An antibody loop that meets the ribonuclease P protein component from Marinilabiliaceae faces several kinds of chemistry at once. The site considered here combined a short strand rich in hydrophobic residues, an acidic loop and the largely polar segment near the C terminus. The binder was a nanobody of 118 residues. All structures and binding effects described here were predicted by computation, and none was measured.

Target sequence: MHQSGFTFGKSEKLCRRKIIDQLFGKGNSFLAFPLKVQFLFTELPEDVPAQVMFSVSKRRFKRAVKRNLLKRRMREAFRLNKHQLHECAQSKSLQMAIAFIYIGDSILDYHTIEKGMKKALIKLTDEMKKNDTIQSRD

Starting nanobody: QVQLQESGGGLVQPGGSLRLSCAASGSVSGIYRMGWYRQVPGKERELVATISTGGRTKFADSARGRFTISRGNAKNTVYLQMNNLKPEDTAVYYCWSLAGGSPARSTWGQGTQVTVSS

Here is the predicted structure of the unmutated complex.
Amino acid sequence: MHQSGFTFGKSEKLCRRKIIDQLFGKGNSFLAFPLKVQFLFTELPEDVPAQVMFSVSKRRFKRAVKRNLLKRRMREAFRLNKHQLHECAQSKSLQMAIAFIYIGDSILDYHTIEKGMKKALIKLTDEMKKNDTIQSRD
Amino acid sequence: QVQLQESGGGLVQPGGSLRLSCAASGSVSGIYRMGWYRQVPGKERELVATISTGGRTKFADSARGRFTISRGNAKNTVYLQMNNLKPEDTAVYYCWSLAGGSPARSTWGQGTQVTVSS
Repeated sequence: MHQSGFTFGKSEKLCRRKIIDQLFGKGNSFLAFPLKVQFLFTELPEDVPAQVMFSVSKRRFKRAVKRNLLKRRMREAFRLNKHQLHECAQSKSLQMAIAFIYIGDSILDYHTIEKGMKKALIKLTDEMKKNDTIQSRD
Repeated sequence: QVQLQESGGGLVQPGGSLRLSCAASGSVSGIYRMGWYRQVPGKERELVATISTGGRTKFADSARGRFTISRGNAKNTVYLQMNNLKPEDTAVYYCWSLAGGSPARSTWGQGTQVTVSS
């Protein structure tokens, strides 16, 4: 919030259980290989456009070092590419909760993960552009 | 469905004040932000102010310091107090609400004219 557009601070981390439960219970999802993206437009406890979590299956990657590597790659890809998503959300007064879930079968390199992240962010931006409705009632 | 009922627009002299009101009805349980946008003919709608159910506000730079936004005792009513009005504030003012989801749902009122003129 007080940092440049390339930071990823504590206020941007999705960690509130109630919001996470709503995200997976009421949210929607799409694929942007190697990511599955779960998202929900909702009020957040911080004044930020988005709160984000990164998930890697313990069942698929049993070693913590491998899971942490993948999480760091996803986090870095998000951090470096989030600016357009943030600008769009602020202009529309939207807030969202997002989970990026790694679904690749192996440890993919940063470039491949970043390509998926860029695709994911474009699709999230498209989701923000939906549902502007002018209501007329007489 | 959400319905928005606006009131309070009108003609006022420069330096004057107006208070806009908006009440939401219908399927209101999902609304987490309400507020006001305005539109001058030939231009895009622009943000004026919003307020969340938690009380967090946002203002356009042009409104900051002169306008305040508040919630009524009923949670689904919002007020825009506009002070020190200027000719450039002349516009149609639209109430706006935002309900959460995937996708989010925004709803617009029909608009109320505010005219600032001597």

Residues were numbered sequentially along each chain, with no antibody numbering scheme. At the start, the binder's CDR1 and CDR2 gathered around target Glu43, while CDR3 lay against the strand containing Phe39 and Phe41 and reached Asn131 and Gln135. Each candidate was built from the best design so far, called the parent sequence.

## Candidate 1: position 32

The replacement p.Tyr32Phe removed the hydroxyl from a CDR1 ring that rested on target Thr42 and Glu43. Relative to the parent sequence, it made the nanobody an equivalent predicted binder, and it was not kept. Phenylalanine touched the same residues, suggesting that the hydroxyl contributed little.

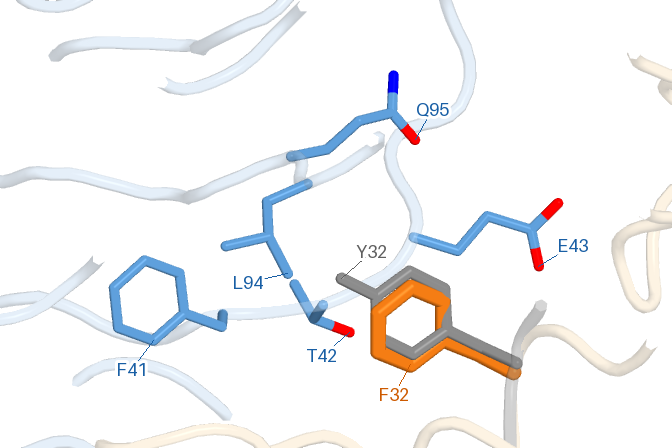
The replacement p.Tyr32Phe near target Thr42 and Glu43, with the old side chain gray, the new one orange and target residues blue. Each close-up shows one of several predicted models, with close polar atoms joined by dashes; some don't hold up in repeat predictions, and the text doesn't count them.

## Candidate 2: position 54

In CDR2, p.Gly54Asn added an amide where glycine only grazed target Glu43. Introducing it brought no shift in predicted binding, and the parent sequence stood. Asparagine hydrogen-bonded to Glu43 through both backbone and side chain, but such bonds may only repay the cost of displacing water.

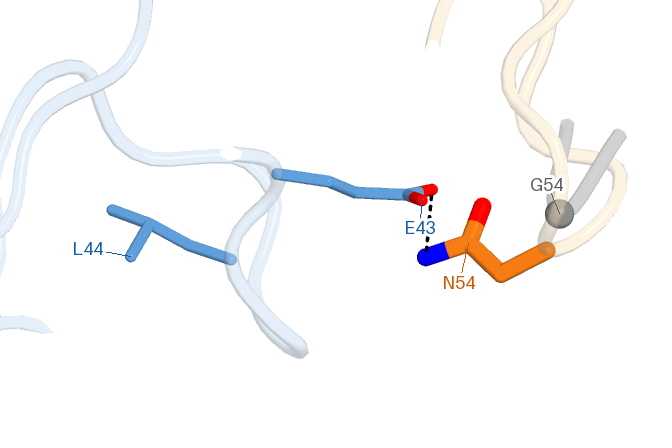
The replacement p.Gly54Asn beside target Glu43 and Leu44.

## Candidate 3: position 98

The replacement p.Leu98Tyr altered a CDR3 side chain that leaned on target Leu94. The verdict was likely worse binding, and leucine stayed. No reliable pose emerged, so the cause was uncertain, although a longer, rigid ring may not have fitted.

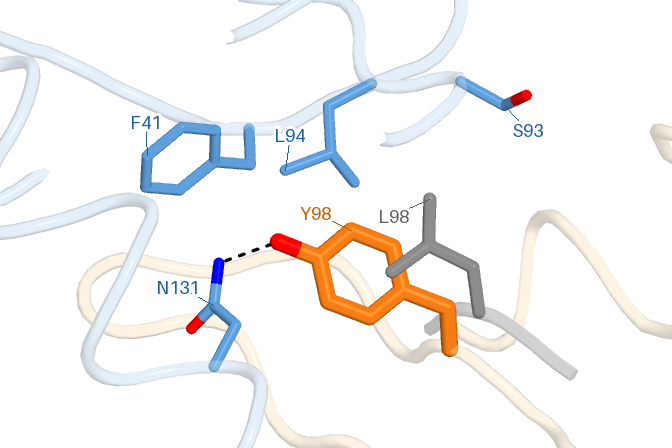
The replacement p.Leu98Tyr near target Phe41, Ser93 and Leu94.

## Candidate 4: positions 96, 100 and 102

This candidate combined p.Trp96Phe, p.Gly100Leu and p.Ser102Asp in CDR3. Trp96 had touched target Ser93, and Gly100 had brushed Phe41. Ser102 had lain against Gly27, Asn28 and Phe39, hydrogen-bonding to the Phe39 backbone. Compared with the parent sequence, the candidate was a poorer predicted binder and was discarded. Its pose was too uncertain to interpret, and no single replacement could be blamed.

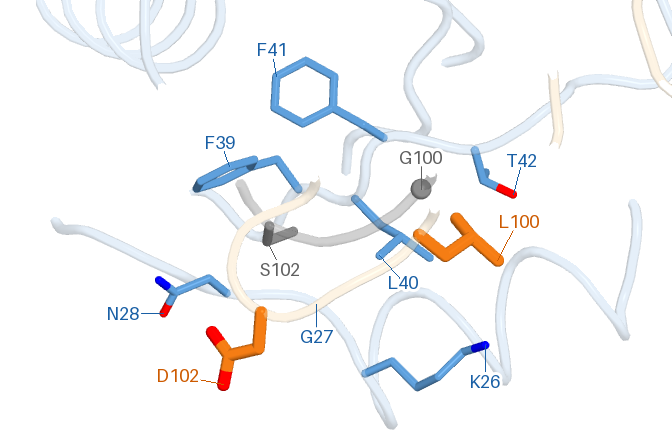
The replacements p.Ser102Asp and p.Gly100Leu, laid onto the parent's pose, near target Asn28, Phe39 and Phe41.

## Candidate 5: position 56

In CDR2, p.Arg56Tyr removed an arginine that formed a salt bridge with target Glu43 and a hydrogen bond to the Leu44 backbone. What followed was no shift in predicted binding, so arginine remained. Tyrosine settled against target Asp47, and the binder's Gly54 gained a backbone hydrogen bond to Glu43. These contacts may have offset the lost ones.

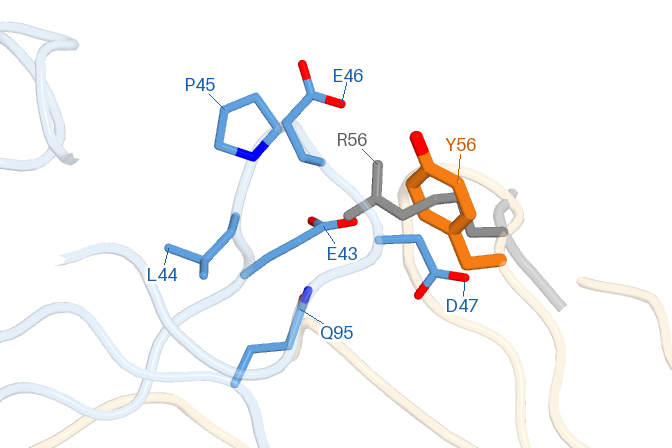
The replacement p.Arg56Tyr beside the target loop from Glu43 to Asp47.

## Candidate 6: position 54

The replacement p.Gly54Phe put an aromatic ring where glycine had scarcely reached target Glu43. In short, binding was likely better, and this became the parent sequence. The ring covered target Glu43, Leu44 and Pro45, and the residue's backbone hydrogen-bonded to Glu43. The binder's Arg56 gained a salt bridge to Asp47, while Trp108 lost contact with Ile134. Since asparagine had brought no gain, covering the loop's nonpolar surface was the probable advantage.

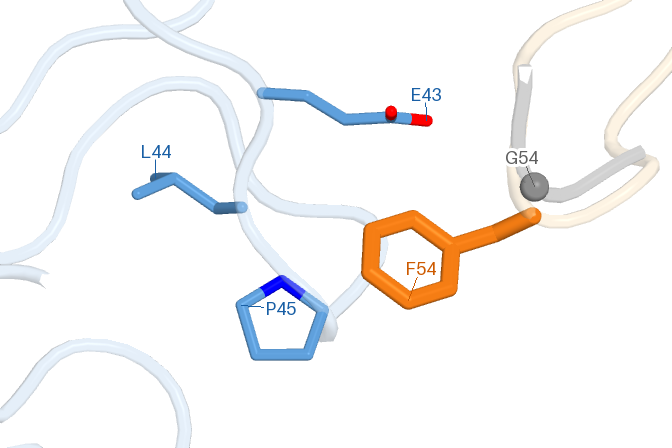
The replacement p.Gly54Phe beside target Glu43, Leu44 and Pro45.

## Candidate 7: position 32

With p.Tyr32Val, a small branched residue succeeded the ring lying on target Thr42 and Glu43. Relative to the parent sequence, this made a better predicted binder, and it was carried forward. The pose shifted, leaving valine touching only Glu43. The binder's Arg33 now formed a salt bridge with that glutamate, while Ser52 and Thr53 lost their hydrogen bonds to it. Phenylalanine had been neutral, so shedding the ring's bulk plausibly allowed the new arrangement.

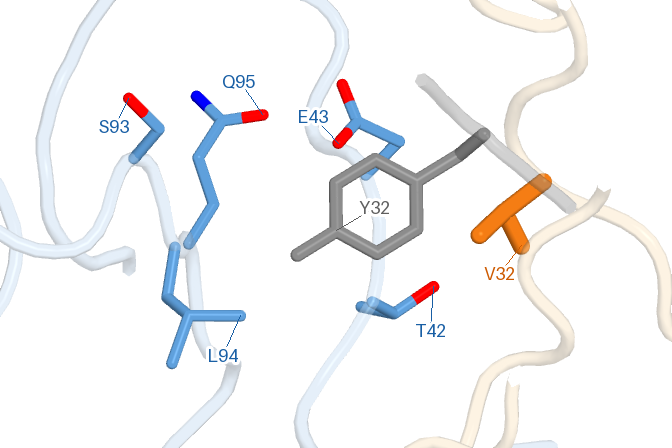
The replacement p.Tyr32Val near target Thr42, Glu43 and Leu94.

## Candidate 8: position 106

In CDR3, p.Ser106Asp charged a position that by then had no persistent target contact. Introducing it produced a steep decline in predicted binding, and it was set aside. Aspartate only skimmed target Gln135. The contacts did not explain so large a loss.

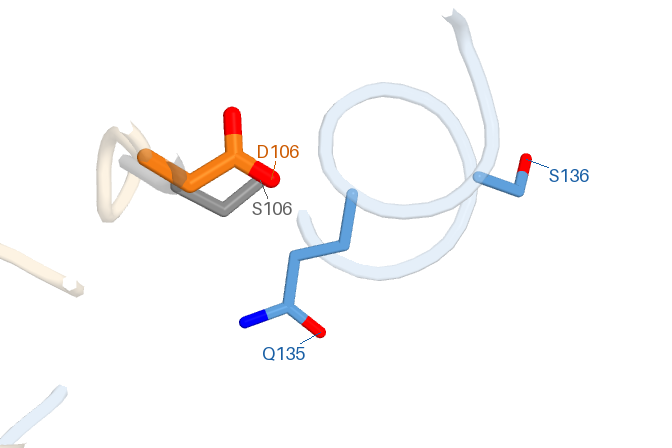
The replacement p.Ser106Asp near target Gln135 and Ser136.

## Candidate 9: positions 33, 54 and 102

Here p.Arg33Pro, p.Phe54His and p.Ser102Gly came together. Arg33 had paired with target Glu43, Phe54 had covered Glu43 through Pro45, and Ser102 had touched Asn28 and hydrogen-bonded to the Phe39 backbone. The result was likely much worse binding, and the parent sequence stood. No dependable pose was found. Contacts in all three CDRs had been altered at once, so the loss could not be apportioned.

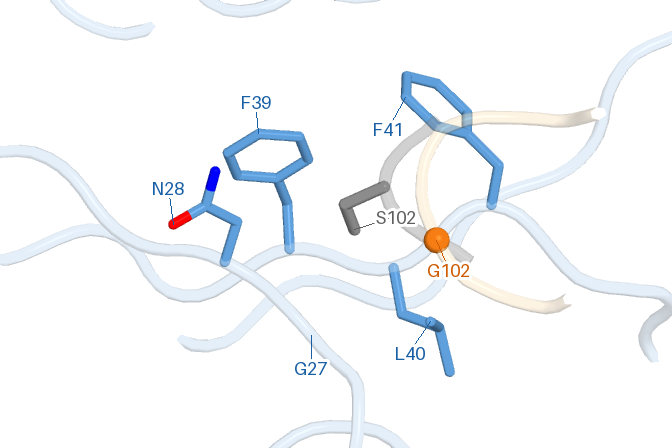
The replacement p.Ser102Gly, laid onto the parent's pose, near target Asn28 and Phe39.

## Candidate 10: position 100

The replacement p.Gly100Tyr enlarged a CDR3 residue that lightly touched target Leu40, Phe41 and Thr42. Against the parent sequence, it gave an equivalent predicted binder and was not adopted. Tyrosine spread across target Gln22, Lys26, Leu40 and Thr42. There was evidently room for a ring, but the added contact yielded no gain in this background.

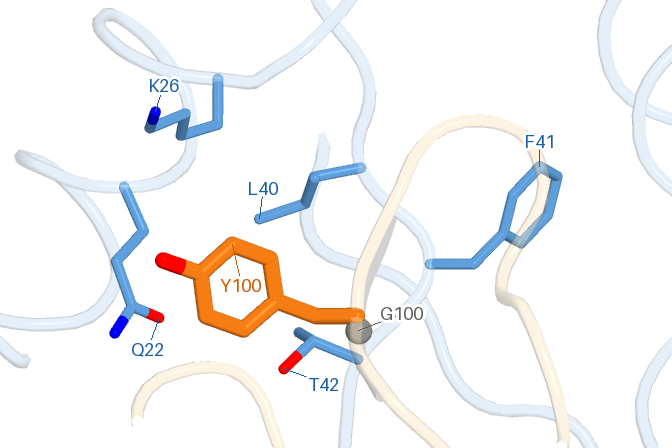
The replacement p.Gly100Tyr near target Gln22, Lys26, Leu40 and Thr42.

## Candidate 11: position 101

Next, p.Gly101Gln changed the CDR3 residue whose backbone hydrogen-bonded to that of target Phe41. With it came a sharp decline in predicted binding, so glycine was retained. The bond to Phe41 survived, but the binder's Ser102 lost its bond to the Phe39 backbone and touched Phe41, while Gly100 bonded to Lys26. Adding a side chain probably distorted the loop's fit along the strand.

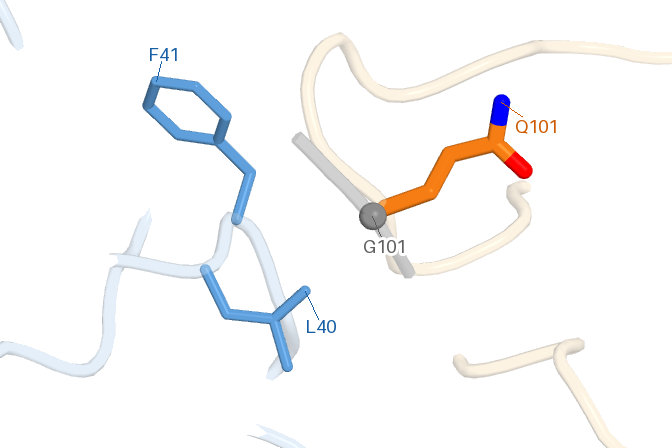
The replacement p.Gly101Gln beside target Leu40 and Phe41.

## Candidate 12: positions 102 and 106

This candidate paired p.Ser102Ala with p.Ser106Asp. Ser102 had touched target Asn28 and Phe39, bonding to the latter's backbone, whereas Ser106 had no stable partner. The verdict was likely worse binding, and the pair was not kept. In a shifted pose, alanine met target Gly27, Asn28 and Phe39 without the hydrogen bond, and aspartate rested on Thr133. The penalty was milder than with aspartate alone, suggesting that alanine helped accommodate it.

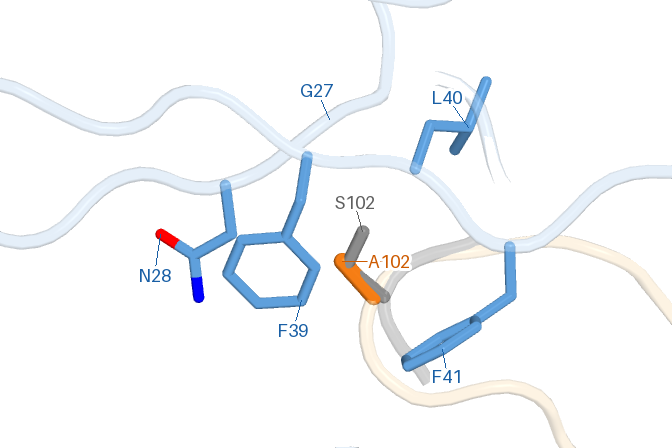
The replacement p.Ser102Ala near target Gly27, Asn28 and Phe39.

## Candidate 13: positions 54 and 102

The replacements p.Phe54Glu and p.Ser102Asn changed the ring covering target Glu43 through Pro45 and the serine beside Asn28 and Phe39. Relative to the parent sequence, they made a far poorer predicted binder, which was discarded. The pose moved, and the new glutamate hardly reached Pro45, although asparagine bonded to the Phe39 and Phe41 backbones. Trading a ring for a negative charge beside an acidic loop was a plausible cause, but neither replacement was tested alone.

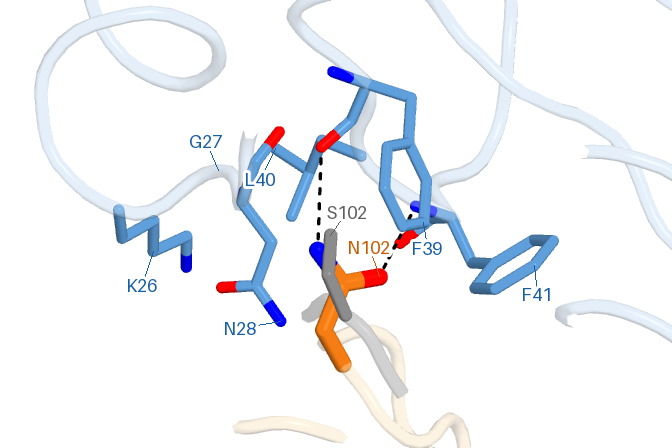
The replacement p.Ser102Asn near target Asn28, Phe39, Leu40 and Phe41.

## Candidate 14: position 105

In CDR3, p.Arg105Lys exchanged a basic residue that had no lasting target contact. Introducing it left predicted binding unchanged, and the parent sequence stood. Lysine found no partner either, consistent with a peripheral position.

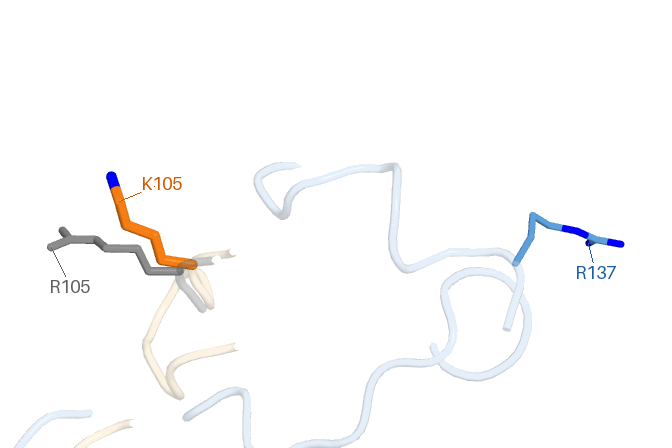
The replacement p.Arg105Lys with target Arg137.

## Candidate 15: positions 100, 102 and 106

This candidate united p.Gly100Tyr, p.Ser102Ala and p.Ser106Asp. Gly100 had grazed target Leu40 through Thr42, Ser102 had engaged Asn28 and Phe39, and Ser106 had lacked a regular contact. In brief, binding was likely better, and all three entered the parent sequence.

Tyrosine lay across target Gln22, Lys26, Leu40 and Thr42, and alanine against Gly27, Asn28 and Phe39. Aspartate touched Thr133 and now hydrogen-bonded to the Ile134 backbone. The binder's Trp96 reached Gln135, while Arg56 lost its salt bridge to Asp47. Tyrosine had been neutral alone and the other two unfavorable as a pair, so the replacements appeared to cooperate. The ring may have held CDR3 where the aspartate could find a donor.

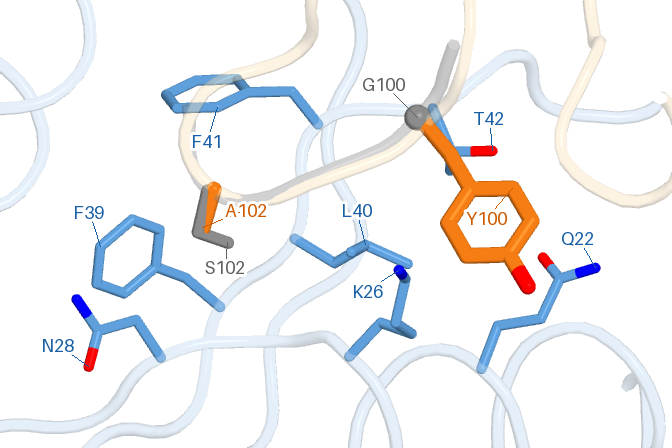
The replacements p.Ser102Ala and p.Gly100Tyr near target Gln22, Lys26, Asn28, Phe39 and Leu40.

## Candidate 16: positions 99 and 105

Here p.Ala99Gln accompanied p.Arg105Lys in CDR3. Ala99 had no consistent target contact, and Arg105 only brushed target Thr133. Compared with the parent sequence, the candidate was a better predicted binder and took its place. Glutamine made no regular contact and lysine still just grazed Thr133, leaving the gain unexplained. Lysine alone had been neutral in an earlier parent, which hinted at a role for glutamine without establishing one.

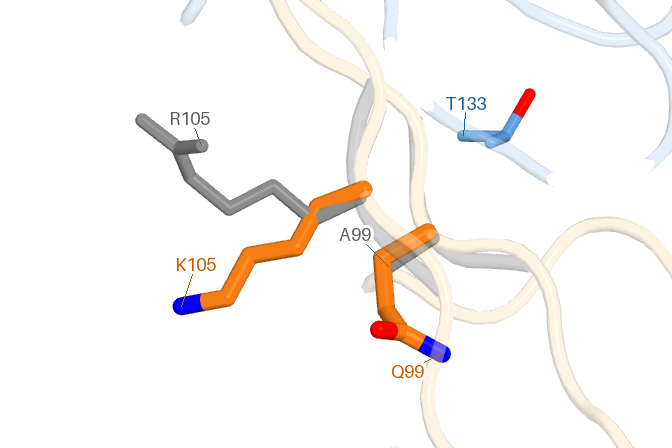
The replacements p.Arg105Lys and p.Ala99Gln with target Thr133.

## Candidate 17: position 96

The replacement p.Trp96Glu removed a ring that now rested on target Ile134 and Gln135. It brought a decline in predicted binding, so tryptophan stayed. Glutamate held no contact, although the binder's Arg33 gained a hydrogen bond to Gln135. A small charged group presumably could not replace the indole's broad nonpolar face.

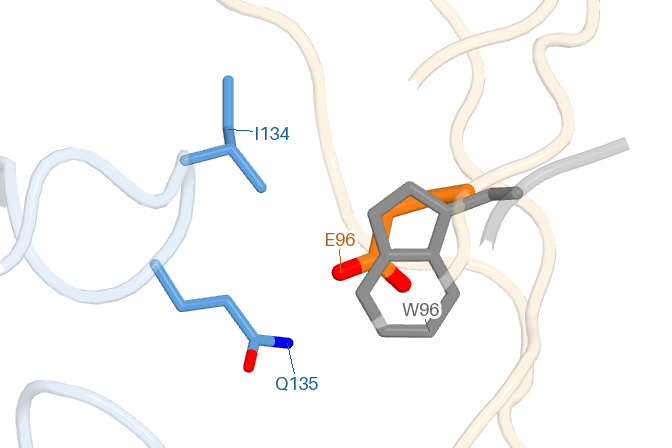
The replacement p.Trp96Glu near target Ile134 and Gln135.

## Candidate 18: position 54

With p.Phe54Trp, a larger ring was offered where phenylalanine covered target Glu43, Leu44 and Pro45. The outcome was likely no change in binding, and phenylalanine was retained. Tryptophan kept those contacts, reached target Arg16 and Ile19, and hydrogen-bonded to the Glu43 backbone. The smaller ring apparently covered the useful surface already.

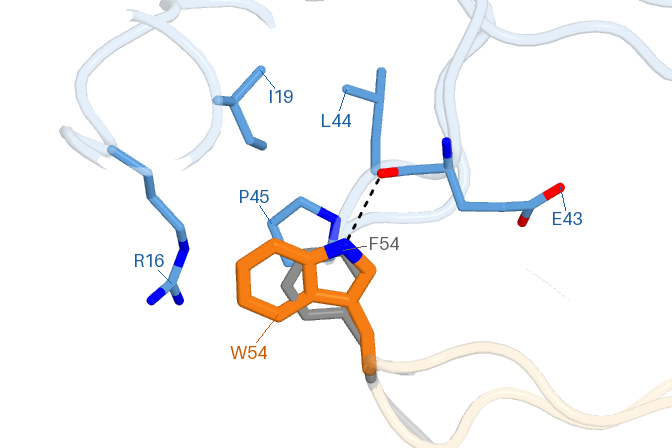
The replacement p.Phe54Trp near target Arg16, Ile19, Glu43, Leu44 and Pro45.

## The resulting design

Candidate 16 was the best overall, with far better predicted binding than the starting nanobody and a confidently modelled interface. It carried p.Tyr32Val, p.Gly54Phe, p.Ala99Gln, p.Gly100Tyr, p.Ser102Ala, p.Arg105Lys and p.Ser106Asp.

Final sequence: QVQLQESGGGLVQPGGSLRLSCAASGSVSGIVRMGWYRQVPGKERELVATISTFGRTKFADSARGRFTISRGNAKNTVYLQMNNLKPEDTAVYYCWSLQYGAPAKDTWGQGTQVTVSS

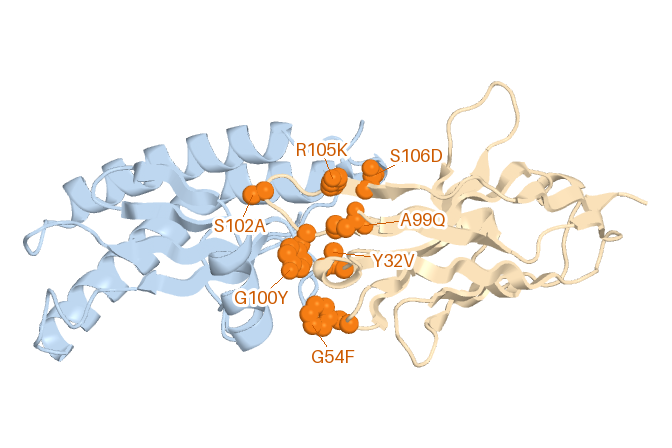
The final complex, with the target pale blue, the binder pale orange and side chains that differ from the start as orange spheres.

At the target's acidic loop, the predictions favored an aromatic residue at binder position 54 to cover Glu43 through Pro45, and a compact valine at 32. Arg33 and Arg56 both paired with target Glu43, although Arg56 had been replaceable in the starting design.

Along the target's strand, they favored glycine at binder position 101, bonded backbone to backbone with Phe41. Tyr100 and a small Ala102 flanked it, and were favored as a set with Asp106. Near the target's C terminus, the binder's Trp96 supplied a broad ring against Ile134 and Gln135, supported by framework Tyr37 and Trp108, while Leu98 rested on Thr133. Gln99 and Lys105 were favored together for no visible reason.

The predictions argued against glutamine at binder position 101, tyrosine at 98, glutamate at 96 and aspartate at 106 without its companions. Less directly, they also argued against a negative charge at 54.